# A nanobody against a strand and helix of a Streptomyces YcaO protein

The nanobody covered a patch on a YcaO domain-containing protein from Streptomyces where an exposed β-strand lay beside a helix, with hydrophobic side chains between them and charged ones at one end. All structures and outcomes here were predictions, with no affinity measurements behind them.

Target sequence: MHDEFLCHVTAYGVCGGRRIGVPLGTYRAPTLALALWWLRDRASWMAERLDPRPEAEHFPPSSLVPVADTVPDVPAALRTWCGDVDQQELVADELAAGRLVRIAVSDDTTEYELLAESVDALRMQRTIPALVMPVA

Starting nanobody: EVQLVESGGGVVQPGGSLRLSCAASGSTNKINEYYWYRQAAGIERELIATIKKKDKTEYVDSVKGRFTISRDNSENTMYLQMNSLRAEDTGLYYCAADIKYRFISFLYWGQGTLVTVSS

A model of the two together, with the target as the first chain:
């Protein structure tokens, strides 16, 4: 029995009142473990691009600016999820049970969405691509 | 864990109306948003309506003005009122709901209910 997992990462913004999705990656994982690894890899990649860590070699440490606590901190949320063992186990259990898993974090302008679903569940009666209203 | 059961599908003539129901059971207090999808033969499943927190609704252009999504939280039931039905509305209609834990959510599906629009 070989269940595979289809994974997607998308950034959504609003332009002129329309929600616009920019795909940031897809992956057809041959195992549950690889699906989870890929989702964490993509989450870490997004967090690093949005808020590079202090040891990034091209920035002196004193040039880093703290993020205001009153606005959702997308990089911090993504990094927290990557390291939260309980949430990783929950996602693993739900994926193994055939449920679509959606991890979504937003700032003022952009929603970052990671999706994964069993290919067997997709083949039966469910599809991933229709989670947002289509745009013309 | 949540279970969704659709009902209200059937055969109707063009211009007619149907009301679909989606009854939720289980951990229903965690449900964040409800969705209606439809799937015509040979076509990918299409999201057609969403009801969000504070009963904010969204529709695809093809159903705006004809379909209305609503919910009754005291009965854990979501509805789709379909008016002015057309032959192209024929298909299998699915209820879906997401269960949210902070910024992670899991999507649950019903089994679908068939709507046939024909003379």

Residues were numbered sequentially along each chain, not by an antibody scheme. In the binder's CDR3, the backbones of F103, S105 and L107 paired with target A104, R102 and L100, respectively. Binder F103, I104 and F106 covered the hydrophobic surface, Y101 rested on target L90, and Y108 hydrogen-bonded to target E94 and R99. This design served as the first lead.

## Candidate 1: Y59→A, F103→W, I104→F

With Y59→A, F103→W and I104→F, the design ranked lower than the start. No reliable pose emerged. Binder Y59, in CDR2, had made no lasting contact, so crowding by the enlarged CDR3 side chains near target W81 seemed the likelier cause.

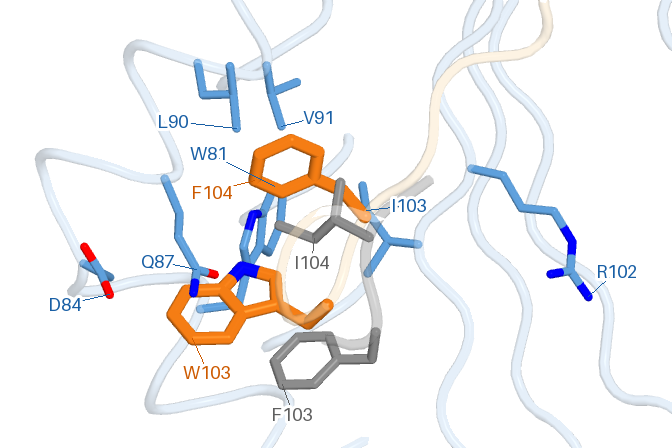
F103→W and I104→F are overlaid on the earlier pose near target W81 and V91, with old side chains gray, new ones orange and target residues blue. Throughout, dashed lines are the polar contacts of just the one model drawn; the text goes by what most predictions agree on, which may be fewer bonds.

## Candidate 2: Y101→R, F106→A

Y101→R with F106→A scored about level with the start, which remained the current lead. Arginine kept the tyrosine's contact with target L90. Alanine gave up target L90, V91 and V101, retaining only E94, while the pose shifted and framework L114 reached target P134. The large ring at 106 appeared dispensable in this combination.

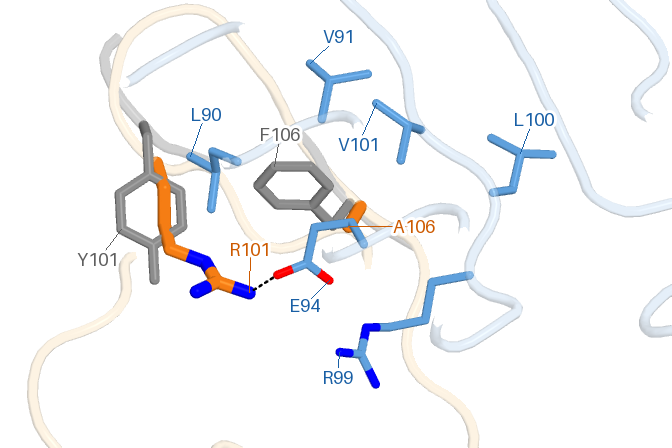
F106→A and Y101→R are shown beside target L90, V91 and E94.

## Candidate 3: E58→S, Y101→R, I104→W

The substitutions E58→S, Y101→R and I104→W were expected to reduce affinity relative to the start. The complex could not be modelled with confidence. Binder E58, in CDR2, had lacked a steady partner, whereas I104 had nestled among target W81, Q87, V91 and I103, where tryptophan was plausibly too bulky.

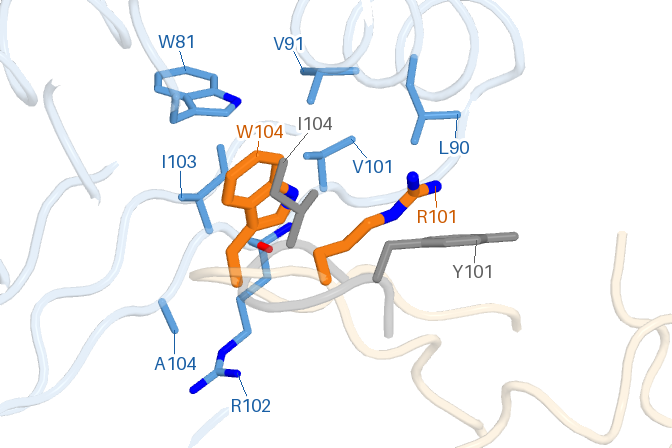
I104→W and Y101→R are superimposed on the earlier pose near target W81, L90 and V91.

## Candidate 4: R102→G, I104→V, F106→A

Combining R102→G, I104→V and F106→A gave a design that ranked far higher than the start and became the current lead. Binder R102 had only grazed target Q87, and glycine made no steady contact. Valine kept target V91 and I103 but exchanged W81 and Q87 for L90, while alanine again touched only E94.

In the shifted pose, binder Y101 gained a backbone hydrogen bond to target Q87, and its side chain bonded to target E94. Binder Y108 settled against E94 too, although L107 lost its packing on target L100. Smaller side chains and a flexible glycine may have let the loop seat better, but no substitution was tested alone.

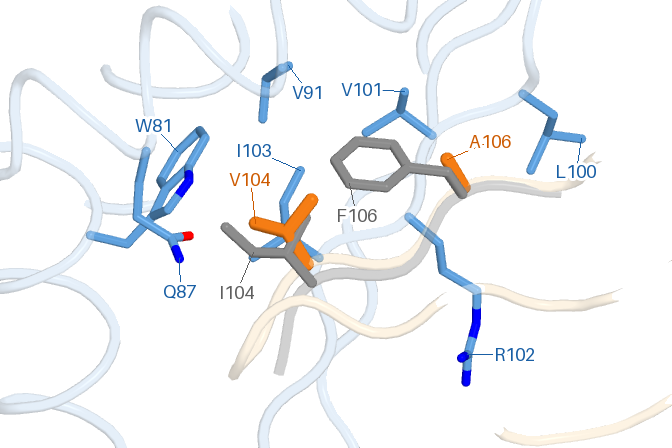
I104→V and F106→A appear with target W81, V91, V101 and I103.

## Candidate 5: Y101→Q, F103→M, Y108→Q

Y101→Q, F103→M and Y108→Q together scored far below the new lead. Methionine added contacts with target W81 and I103, but neither glutamine kept its tyrosine's hydrogen bond to target E94, and Q108 held only target R99. Releasing E94 probably outweighed the extra hydrophobic contact.

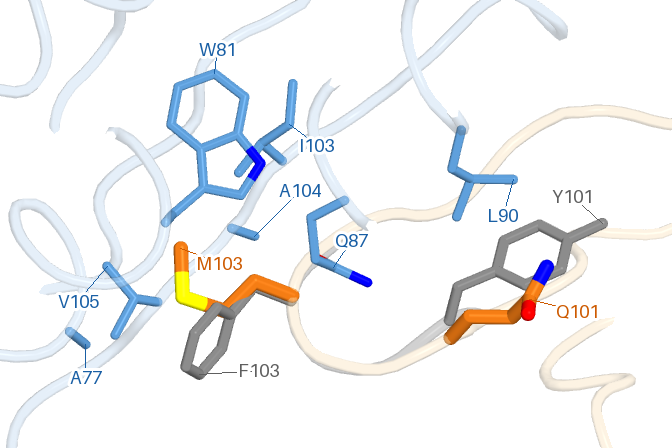
F103→M and Y101→Q are drawn with target W81, Q87 and L90.

## Candidate 6: Y101→T, F103→I, A106→F

The candidate carrying Y101→T, F103→I and A106→F ranked worse than the current lead. Isoleucine added target W81 and I103, and the restored phenylalanine regained its hydrophobic partners. However, threonine lost target L90 and E94, and the pose moved, lifting binder Y108 out of its packing against E94. Broader hydrophobic coverage apparently could not compensate.

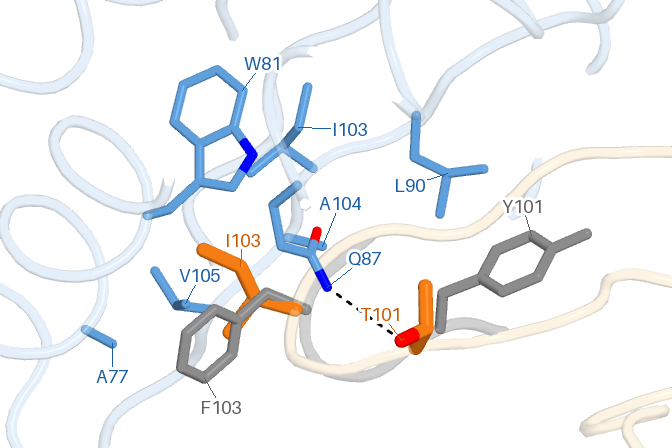
F103→I and Y101→T are shown among target W81, L90 and V105.

## Candidate 7: A106→L, Y108→W

A106→L with Y108→W was expected to reduce affinity sharply. Leucine merely brushed target L90 and V101, while tryptophan lay on target R99 without the tyrosine's hydrogen bonds. The binder moved, its E58 and D61 forming salt bridges with target R19 and R18, but its L107 lost the backbone bond to target L100. This end of the loop seemed to accommodate extra bulk poorly.

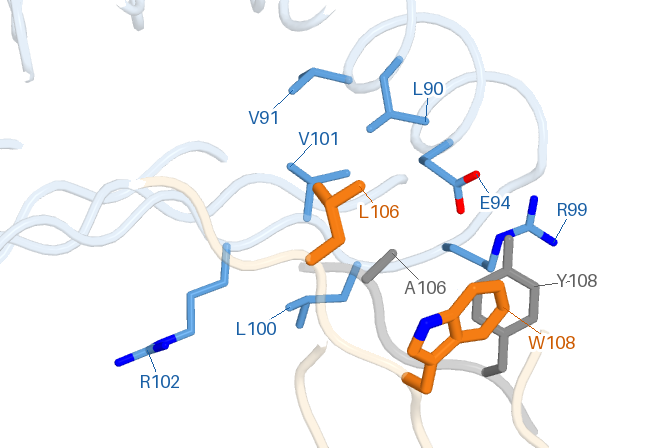
A106→L and Y108→W appear beside target E94, R99 and L100.

## Candidate 8: K30→E, V104→T, L107→D

After K30→E, V104→T and L107→D, the design ranked far lower than the current lead. It gave no dependable pose. Binder K30, in CDR1, had held no stable contact. Threonine would have brought a hydroxyl among target L90, V91 and I103, and aspartate a charge beside target L100, both potentially costly to strip of water.

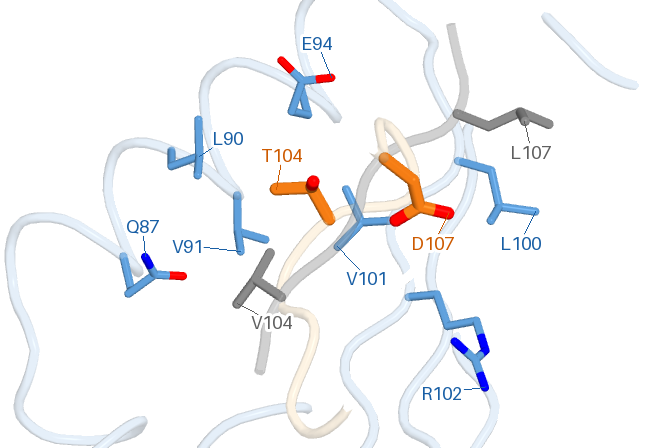
V104→T and L107→D are shown with target L90, V91 and L100.

## Candidate 9: S105→Q, L107→Q

The pair S105→Q and L107→Q scored far below the current lead. Both glutamines preserved the strand pairing and added side-chain contacts, with target R102 and L100 respectively. Elsewhere, binder Y101 lost its backbone bond to target Q87, and Y108 its packing against target E94. These modest changes did not readily explain so large a drop.

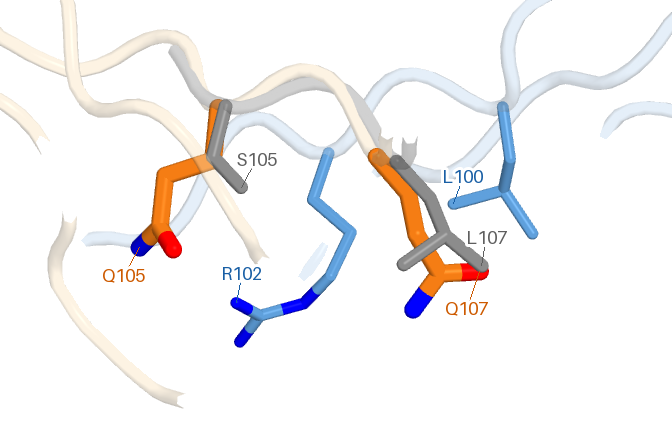
S105→Q and L107→Q are drawn alongside target R102 and L100.

## Candidate 10: Y101→L, L107→D, Y108→W

Y101→L, L107→D and Y108→W ranked far worse than the current lead. The binder's placement was too uncertain to interpret. Removing both tyrosines that had bonded to target E94 may have hurt, as may the charge beside target L100.

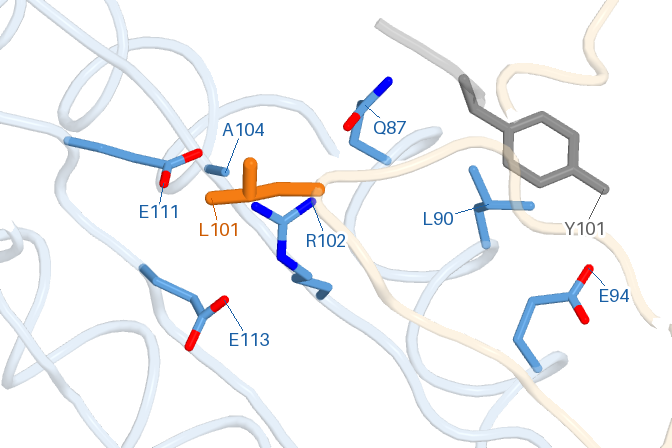
Y101→L is laid onto the earlier pose near target Q87, L90 and E94.

## Candidate 11: Y101→L, F103→Y

Y101→L with F103→Y was expected to reduce affinity. Leucine touched target L90 and E94 but could not hydrogen-bond to the carboxylate. As the pose shifted, the new tyrosine lay against target T80, W81, D84 and Q87, and its backbone bond to target A104 was lost. Fraying of the strand pairing was a plausible cost.

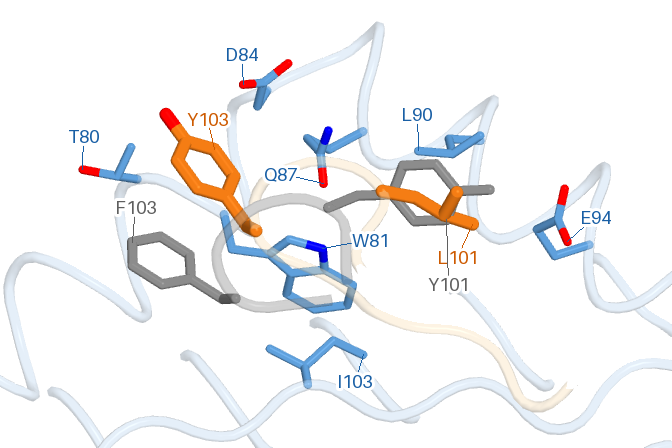
F103→Y and Y101→L appear with target T80, W81, D84 and L90.

## Candidate 12: Y101→F, A106→F, Y108→D

With Y101→F, A106→F and Y108→D, the design scored far below the current lead. No trustworthy pose was obtained. Both hydroxyls that had served target E94 were gone, and aspartate might have repelled that glutamate.

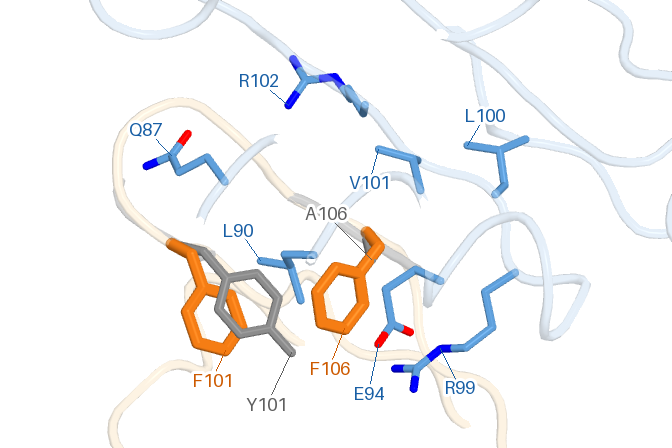
A106→F and Y101→F are shown near target L90, E94 and V101.

## Candidate 13: F103→I, S105→Y

F103→I with S105→Y ranked higher than candidate 4, and both substitutions were carried into the current lead. Binder I103 traded target A77 for W81 and the target's own I103, while keeping V105. Binder Y105 lay across target R102 and A104, where serine had offered only a backbone bond. Both positions stayed paired with the strand. A β-branched residue suits a strand and an aromatic ring can stack on arginine, so either change could have contributed.

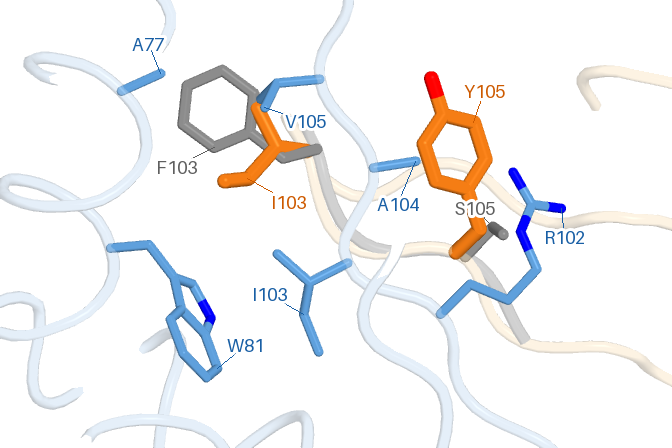
F103→I and S105→Y are drawn with target W81, R102, I103 and A104.

## Candidate 14: I103→Q, Y108→D

Against that lead, I103→Q with Y108→D was expected to reduce affinity greatly. Modelling produced no convincing complex. Glutamine probably suited the hydrophobic surface around target W81 poorly, and aspartate was unlikely to bridge target E94 and R99 as tyrosine had.

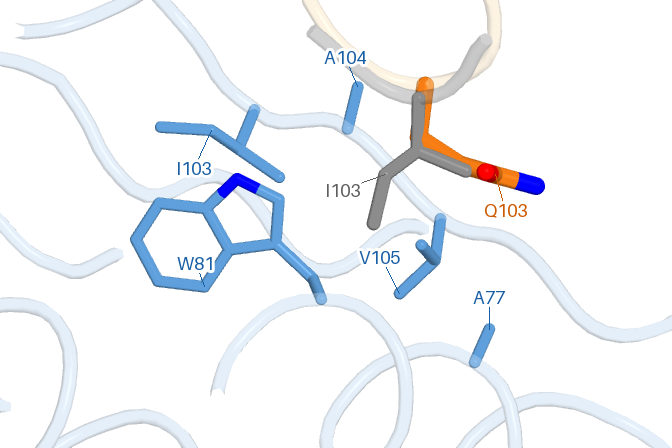
I103→Q is shown beside target W81, I103 and V105.

## Candidate 15: K52→T, Y101→R, Y105→S

K52→T, Y101→R and Y105→S ranked lower than the current lead. Position 52, in CDR2, made no steady contact before or after. Arginine added a salt bridge to target E94, but serine surrendered the packing on target R102 and A104, and binder D98 lost its salt bridge to that same R102. This suggested, without isolating it, that the ring at 105 mattered.

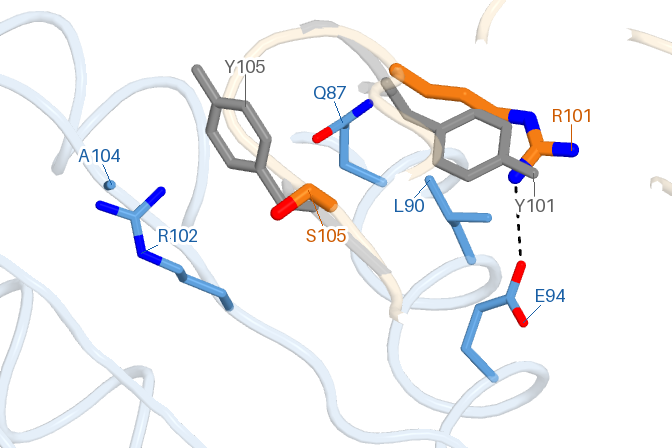
Y101→R and Y105→S appear with target E94, R102 and A104.

## The final design and what the target favored

Candidate 13 was the best overall and ranked far above the start, carrying R102→G, F103→I, I104→V, S105→Y and F106→A.

Final nanobody: EVQLVESGGGVVQPGGSLRLSCAASGSTNKINEYYWYRQAAGIERELIATIKKKDKTEYVDSVKGRFTISRDNSENTMYLQMNSLRAEDTGLYYCAADIKYGIVYALYWGQGTLVTVSS

Its confidently predicted interface extended beyond CDR3. Framework Q39, E44 and R45 met target Q125, R126 and I128, while framework L92 and L114 covered target M133.

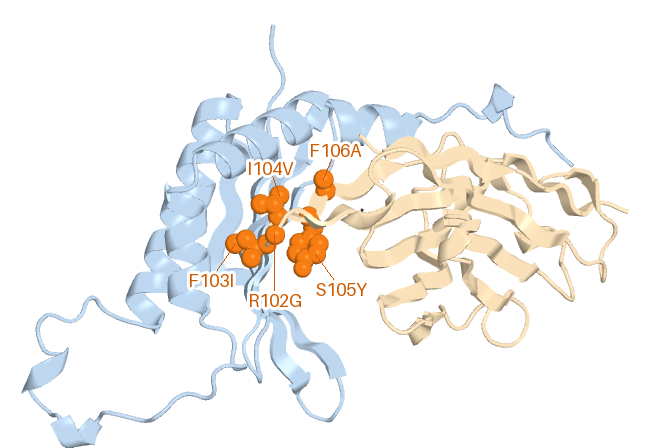
The final complex is shown with the target pale blue, the binder pale orange and side chains that differ from the start as orange spheres.

The predictions favored a CDR3 that paired with the target strand through the backbones of binder 103, 105 and 107. The best combination had glycine at 102, compact hydrophobic residues at 103 and 104, and alanine at 106. It placed tyrosine at 101 against target L90, at 105 over target R102, and at 108 across target E94 and R99, and it kept leucine at 107.

Designs fared worse with aromatics at binder 104, polar replacements at 103, 104 or 107, renewed bulk at 106, or any tested replacement of Y108. Because substitutions always came in groups, these predicted preferences applied most firmly to the combinations tried.